Scientist: A phenylalanine sits in a loop of the target, with the nanobody's side chains gathered around it. The target is a WGR domain-containing protein from Candidatus Bandiella numerosa, or perhaps one domain of it.

Target: MTNSLKYKAKYSSALPVIQSHLWKRYYFESKDRYYIVILQQDLFHEWSIIKCYGGKDNKLGNLIIQSCDSYDEAINEIEEIKKTRKAHKYVLKYRK

Starting nanobody: QVQLQESGGGLVQAGGSLRLSCAASGSTSYLGAMGWYRQAPGKEREFVATISRGGTTNYADSVKGRFTISRDNAKNTVYLQMNSLKPEDTAVYYCAVKVPLSPGSSLYDTYWGQGTQVTVSS

Computed backbone of the complex, before any changes:
Amino acid sequence: MTNSLKYKAKYSSALPVIQSHLWKRYYFESKDRYYIVILQQDLFHEWSIIKCYGGKDNKLGNLIIQSCDSYDEAINEIEEIKKTRKAHKYVLKYRK
Amino acid sequence: QVQLQESGGGLVQAGGSLRLSCAASGSTSYLGAMGWYRQAPGKEREFVATISRGGTTNYADSVKGRFTISRDNAKNTVYLQMNSLKPEDTAVYYCAVKVPLSPGSSLYDTYWGQGTQVTVSS
């Protein structure tokens, strides 16, 4: 695990650059596996996609953090992830 | 591997100025966004300022107009010019740098410096 998820910096309520209403979480699963995708801004207020995936009965999962140049690029990447997960027989169970 | 070294902290009277520097060394051929956070005793670490690789800046409301973040990509260094300092600015200041896992990768880690103390007396 990297230190990037360890430090959640305090954000001022008056900080307009943080757009938490645009942050999203998607939970995909297949029979024995899960794939979680989180769209949020990182410590540098840049858009990022956090991917957590693995086997449901395995304590060791995978964590990948992908930087995106813009919100539009992040949304495009999310749509590609949805297509790939569906092609690999994952079902989206919920999103927020 | 990347190592970060902050400098420029110290004791200053209210209304004064300080300039912090954070120099990155090691595998520094391509650094992403850089920023400054601060932590006062008994408080959570809080955002101060960030600068993207392309130069786009963001500031906490409490420092806008008084602090300026800048970077020198040739020196792999980020700076924080702090003017009109107030006792409330007293904290340990940490630099943070987004470092790609490999050249050209969009995957990254965040590296932190060890911090530099800034003390503003009234």
């Amino acid at each position: 695990m990297t230190n990037s998820l360890k430090y959640k910096a305090k954000y001022s309520s008056a900080l307009p650059v943080i757009q938490s209403h645009l942050w999203k979480r998607y939970y995909f699963e297949s029979k024995d596996r899960y794939y979680i995708v989180i769209l949020q801004q990182d410590l540098f207020h840049e858009w990022s996609i956090i991917k957590c995936y693995g086997g449901k009965d395995n304590k060791l999962g995978n964590l990948i953090i992908q930087s995106c140049d813009s919100y539009d690029e992040a949304i495009n990447e999310i749509e590609e992830i949805k297509k790939t997960r569906k092609a690999h027989k994952y079902v989206l169970k919920y999103r927020k | 591997q990347v190592q970060l070294q902050e400098s420029g902290g110290g004791l200053v009277q209210a209304g004064g100025s300080l300039r912090l520097s954070c120099a990155a060394s090691g595998s520094t051929s391509y650094l992403g966004a850089m920023g400054w956070y601060r932590q006062a005793p008994g408080k959570e670490r809080e955002f101060v300022a960030t600068i993207s690789r392309g130069g786009t800046t963001n500031y906490a409301d409490s420092v806008k107009g008084r602090f300026t973040i800048s970077r020198d990509n040739a020196k792999n260094t980020v700076y924080l010019q702090m003017n009109s300092l107030k006792p409330e600015d007293t904290a340990v200041y940490y630099c943070a740098v987004k470092v790609p896992l490999s050249p050209g990768s969009s995957l990254y880690d965040t590296y932190w410096g060890q911090g530099t103390q800034v003390t503003v007396s009234s």

Colleague: That is the target's F44, numbering each chain sequentially. Binder residues A33, T50, A96, K98 and T110 touch it, while CDR3 runs along the target strand from I64 to S67. These binders have not been made or tested, so every structure and binding effect is a prediction. Each candidate is compared with the template, the best design so far.

Scientist: Binder G35 grazes target F44, and N58 in CDR2 rests on target V17. Would G35M with N58D likely compromise the hold?

Colleague: Yes, probably severely. No reliable pose emerges. Methionine may crowd F44, though either mutation could be responsible.

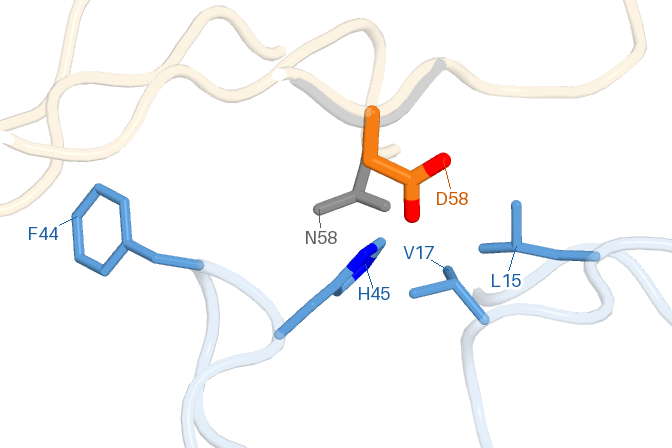
N58D on the template's pose near target L15, V17, F44 and H45, with old side chains gray, new ones orange and target residues blue. Each close-up shows one of several predicted models, with close polar atoms joined by dashes; the discussion ignores those that don't recur across predictions.

Scientist: Does A33V with N58S bind better? A33 in CDR1 lies against target F44, and N58 against V17.

Colleague: No, predicted binding is far worse, and the placement is uncertain. Branched valine may not fit beside the ring, but its effect is not isolated.

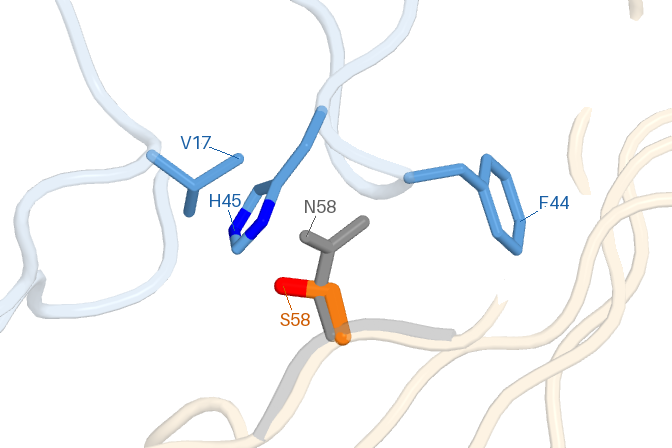
N58S on the template's pose near target V17, F44 and H45.

Scientist: S106 in CDR3 pairs its backbone with target S67. Does S106K, together with N58D at the V17 contact, compromise recognition?

Colleague: No, predicted recognition improves, making this the template. The pose shifts. K106 keeps the backbone bond and forms a salt bridge with E73 in a target helix, while D58 touches target P16 and hydrogen-bonds to H45. Either gain could help, and methionine at 35 now looks the likelier cause of the earlier loss.

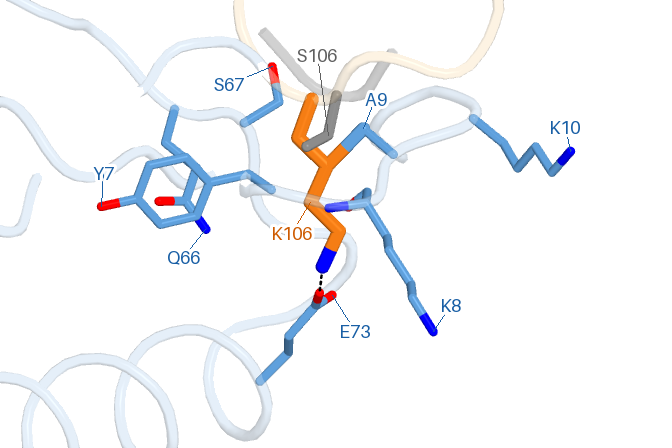
S106K in the new pose, with target residues including Q66, S67 and E73.

Scientist: Would L101I with K106P likely weaken the hold? L101 in CDR3 has no lasting contact, and K106 engages target S67 and E73.

Colleague: Yes, it probably would. I101 still finds no steady partner. In a shifted pose, P106 meets target Q66 and keeps the S67 backbone bond, but the salt bridge disappears, a plausible cost.

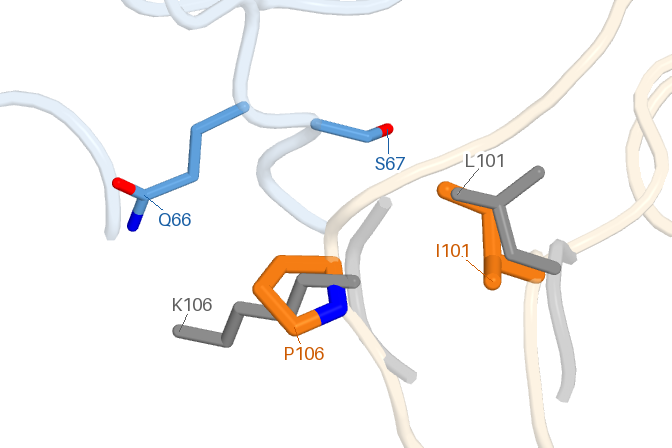
K106P and L101I in the new pose, with target Q66 and S67.

Scientist: K98 in CDR3 forms salt bridges with target D42 and E46, lies on F44 and hydrogen-bonds to S67. S105 has no stable contact. Does K98R with S105G improve binding?

Colleague: No, predicted binding drops sharply, with no dependable pose. Arginine keeps the charge, but its broader tip may not fit. Glycine could also loosen the loop.

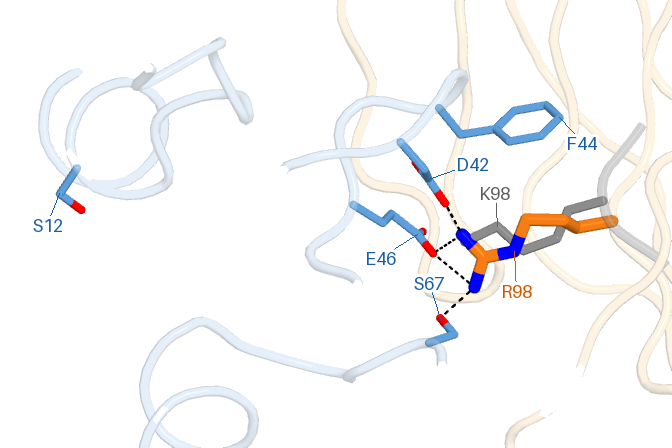
K98R with target D42, F44, E46 and S67.

Scientist: Does T50G with Y108H compromise recognition? T50 in CDR2 touches target F44 and hydrogen-bonds to its backbone. Y108 in CDR3 hydrogen-bonds to target D42, pairs backbones with I65, and leans on I65 and S67.

Colleague: Yes, predicted recognition suffers badly, and the complex cannot be placed confidently. Glycine removes the side chain supporting F44, and histidine is shorter and more polar than tyrosine. Both may matter.

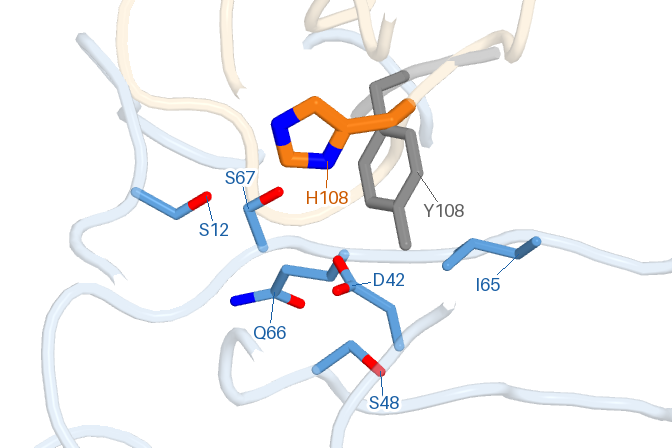
Y108H on the template's pose near target D42, I65, Q66 and S67.

Scientist: D58 touches target P16 and bonds to H45, while T110 in CDR3 touches F44. Would D58N with T110V likely loosen the hold?

Colleague: Yes, that is expected. V110 still meets F44, but N58 only brushes target V17 and H45. The lost hydrogen bond is the more visible explanation, although valine may contribute.

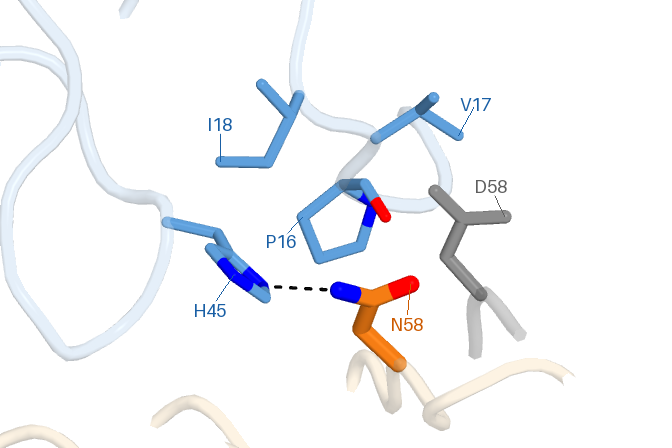
D58N with target P16, V17, I18 and H45.

Scientist: L107 in CDR3 rests on target Q66. Does L107K bind better?

Colleague: No, it is predicted to bind worse. The pose moves, and lysine lies against target I64 instead. A charged tip probably suits that greasy neighbor less well than leucine suits this strand.

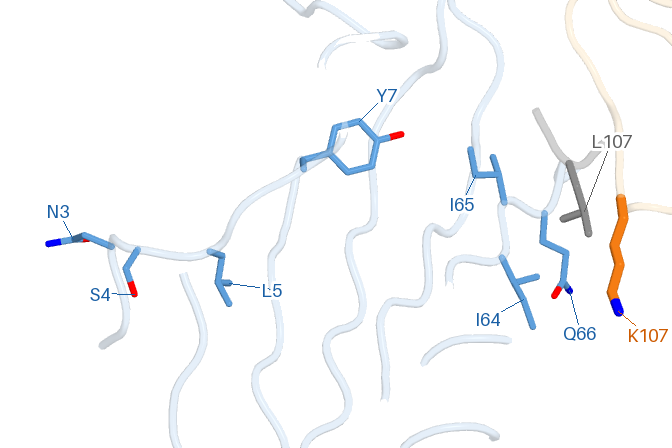
L107K with target residues including I64, I65 and Q66.

Scientist: Does Y108V compromise recognition? The tyrosine bonds to target D42 and the I65 backbone, and covers I65 and S67.

Colleague: No, modelled recognition improves, and this becomes the template. The D42 bond goes, but valine retains the strand contacts in a shifted pose. A compact side chain that favors strand geometry may let the backbones settle together better.

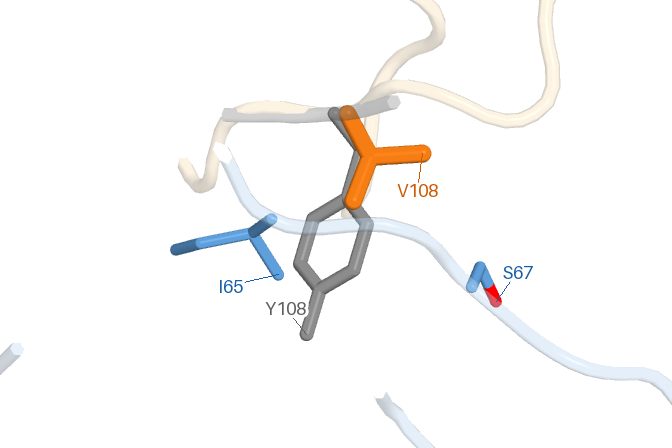
Y108V in the new pose, with target I65 and S67.

Scientist: Would V108I, at that same contact with I65 and S67, likely compromise the hold?

Colleague: Yes, the expected loss is large. The pose shifts, yet isoleucine keeps the same partners, so the contacts don't explain it. Bulk alone is a poor explanation, since the larger tyrosine is accommodated.

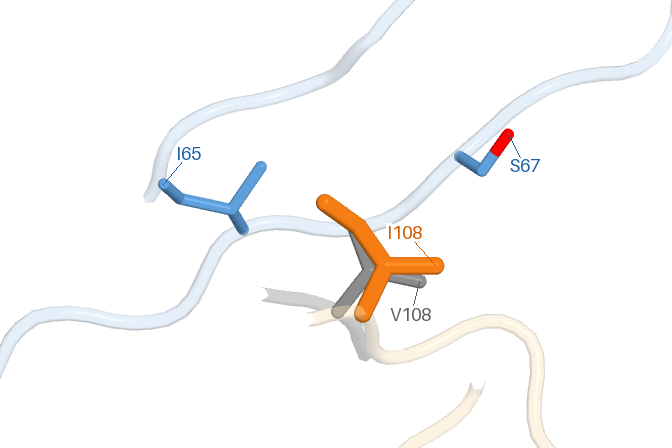
V108I with target I65 and S67.

Scientist: T56 in CDR2 has no steady partner, and T110 touches target F44. Does T56L with T110N strengthen binding?

Colleague: Yes, predicted binding rises, and both mutations enter the template. L56 settles onto the target loop at S13, A14 and L15, while N110 meets target L43. Burying that largely nonpolar patch plausibly helps, but the credit cannot be divided.

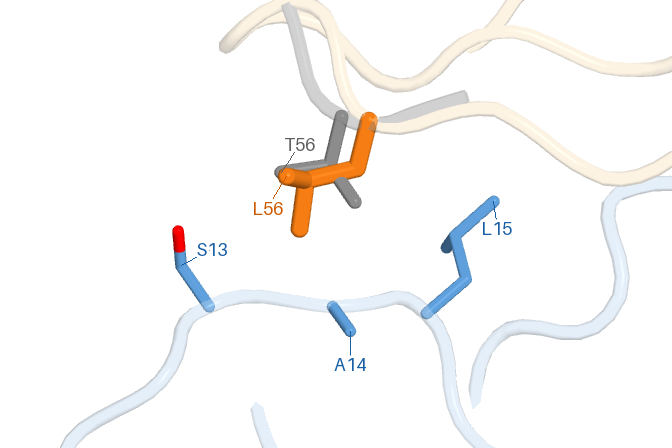
T56L with target S13, A14 and L15.

Scientist: Does K98H compromise recognition? The lysine links target D42, E46, F44 and S67.

Colleague: Yes, drastically in the prediction, which yields no trustworthy pose. Histidine is shorter and mostly neutral, so it probably cannot satisfy the acidic pair. Here the loss belongs to position 98 alone.

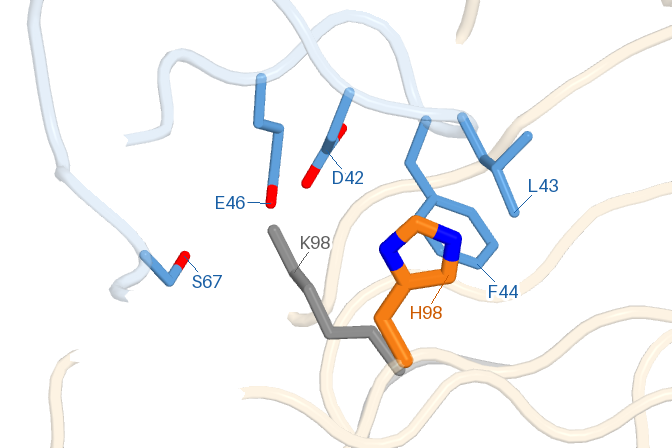
K98H on the template's pose near target D42, F44, E46 and S67.

Scientist: D58 bonds to target H45, and V108 lies along I65 and S67. Would D58H with V108Y likely weaken the hold?

Colleague: Yes, probably. H58 bonds to target H45 and the P16 backbone and touches V17, while Y108 regains D42 and reaches Q66. However, binder L56 leaves S13 and A14, and K98 lies less closely against S67. The larger side chains may gain local contacts at the expense of the wider fit.

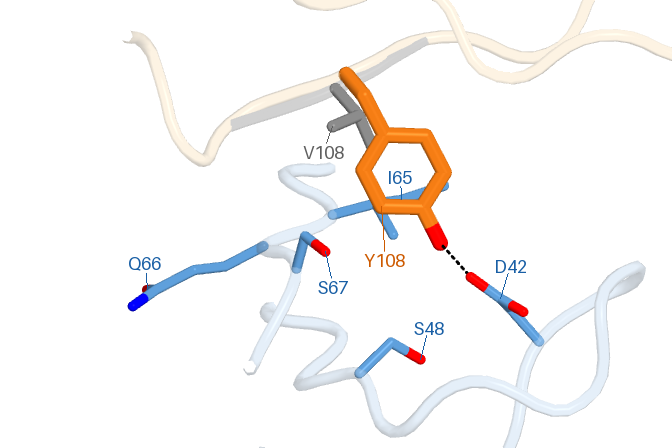
V108Y with target D42, S48, I65, Q66 and S67.

Scientist: A33 touches target F44, and L107 now spans target I64 and Q66. Does A33L with L107K bind better?

Colleague: No, predicted binding is much worse, without a convincing pose. L107K alone costs less on an earlier template, so leucine crowding F44 may add to the damage.

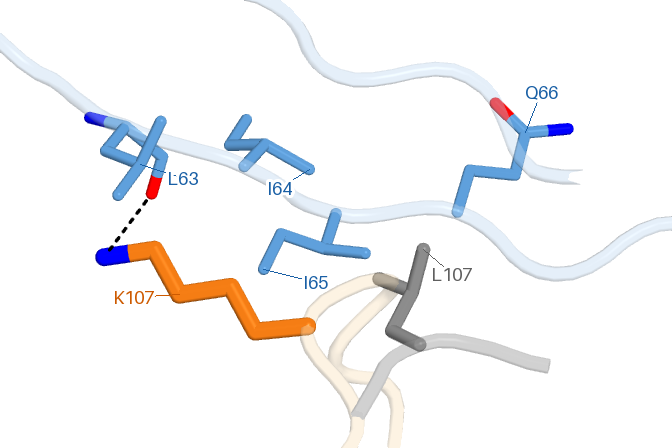
L107K with target L63, I64, I65 and Q66.

Scientist: A96, at the base of CDR3, also touches target F44. Does A96W compromise recognition?

Colleague: Yes, computed recognition falls steeply, and no clear arrangement remains. Tryptophan probably fills the space that the target's ring needs.

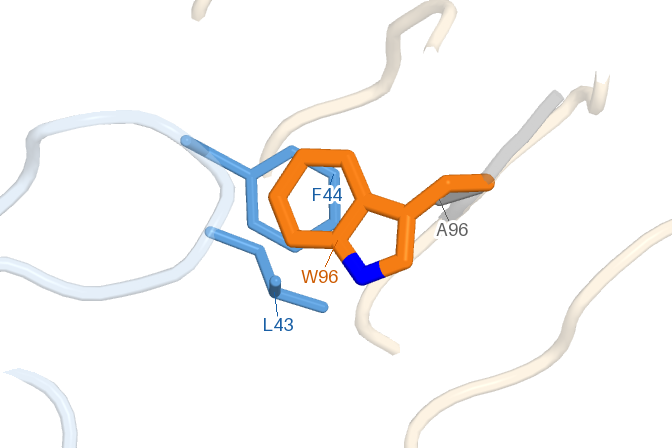
A96W on the template's pose near target L43 and F44.

Scientist: Would G35S with D58N likely compromise the hold? G35 skims target F44, and D58 bonds to H45.

Colleague: Yes, likely by a wide margin, leaving the pose unresolved. Earlier designs with asparagine at 58 still find a pose, which suggests that even serine may be too much at 35.

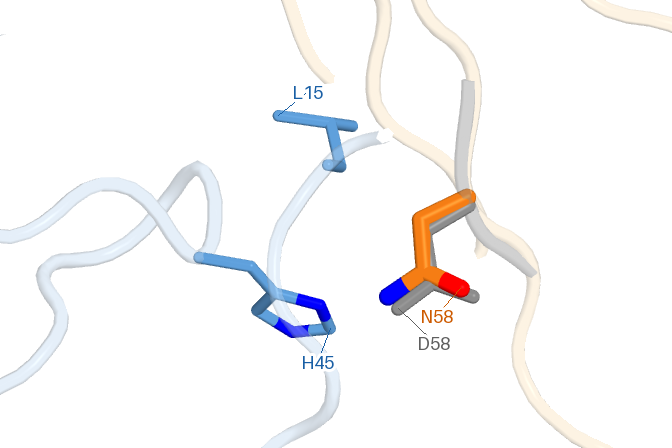
D58N on the template's pose near target L15 and H45.

Scientist: T57 in CDR2 brushes target L15, and N110 rests on L43. Does T57A with N110S improve binding?

Colleague: No, the predicted decline is large. A57 has no lasting contact, and S110 only grazes L43 and F44. Binder L56 also loses L15, and K98 sits less closely against S67. Trimming these supporting residues may unsettle their neighbors.

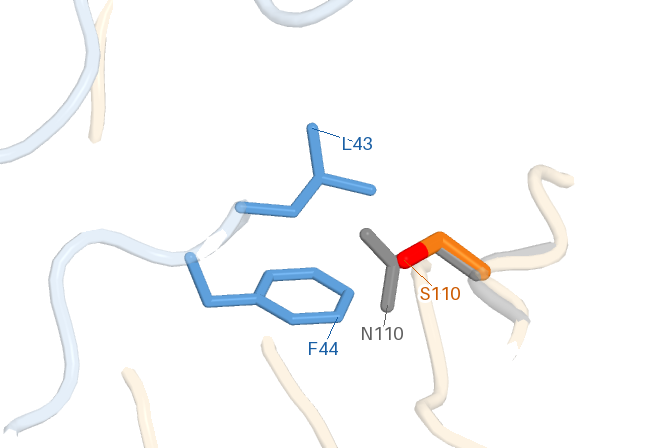
N110S in the new pose, with target L43 and F44.

Scientist: Which design comes out best overall?

Colleague: The one carrying T56L, N58D, S106K, Y108V and T110N. It is predicted to bind far better than the start, with moderate confidence in its interface.

Final nanobody: QVQLQESGGGLVQAGGSLRLSCAASGSTSYLGAMGWYRQAPGKEREFVATISRGGLTDYADSVKGRFTISRDNAKNTVYLQMNSLKPEDTAVYYCAVKVPLSPGSKLVDNYWGQGTQVTVSS

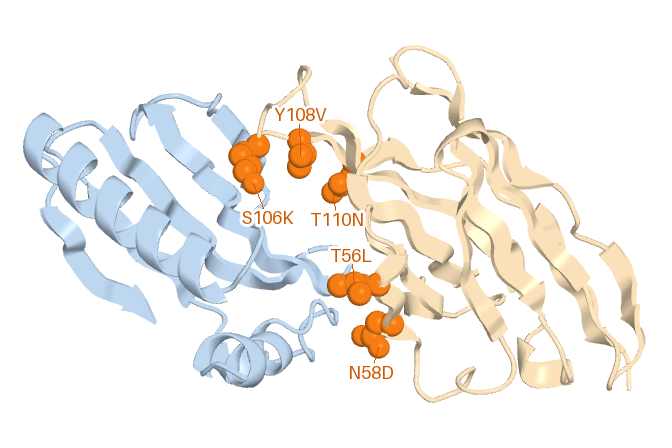
The final complex, with the target pale blue, the binder pale orange and the changed side chains as orange spheres.

Scientist: What does this target want from a binder?

Colleague: The predictions favor room for target F44, with small binder residues A33, G35 and A96, and T50 bonding to its backbone. Framework Y37 and W112, along with N110, cover target L43, while F47 meets H45. They favor lysine at 98 for target D42 and E46, and at 106 for D69 and E73. Along the target strand, they prefer hydrophobic L107 and compact V108, with backbone pairing to I65 and S67. In CDR2, leucine at 56 covers S13 to L15 and aspartate at 58 bonds to H45, though these and the choices at 106 and 110 come from paired mutations.

They argue against bulk around F44, replacing K98, lysine at 107, isoleucine at 108, and shortening 57 and 110 together.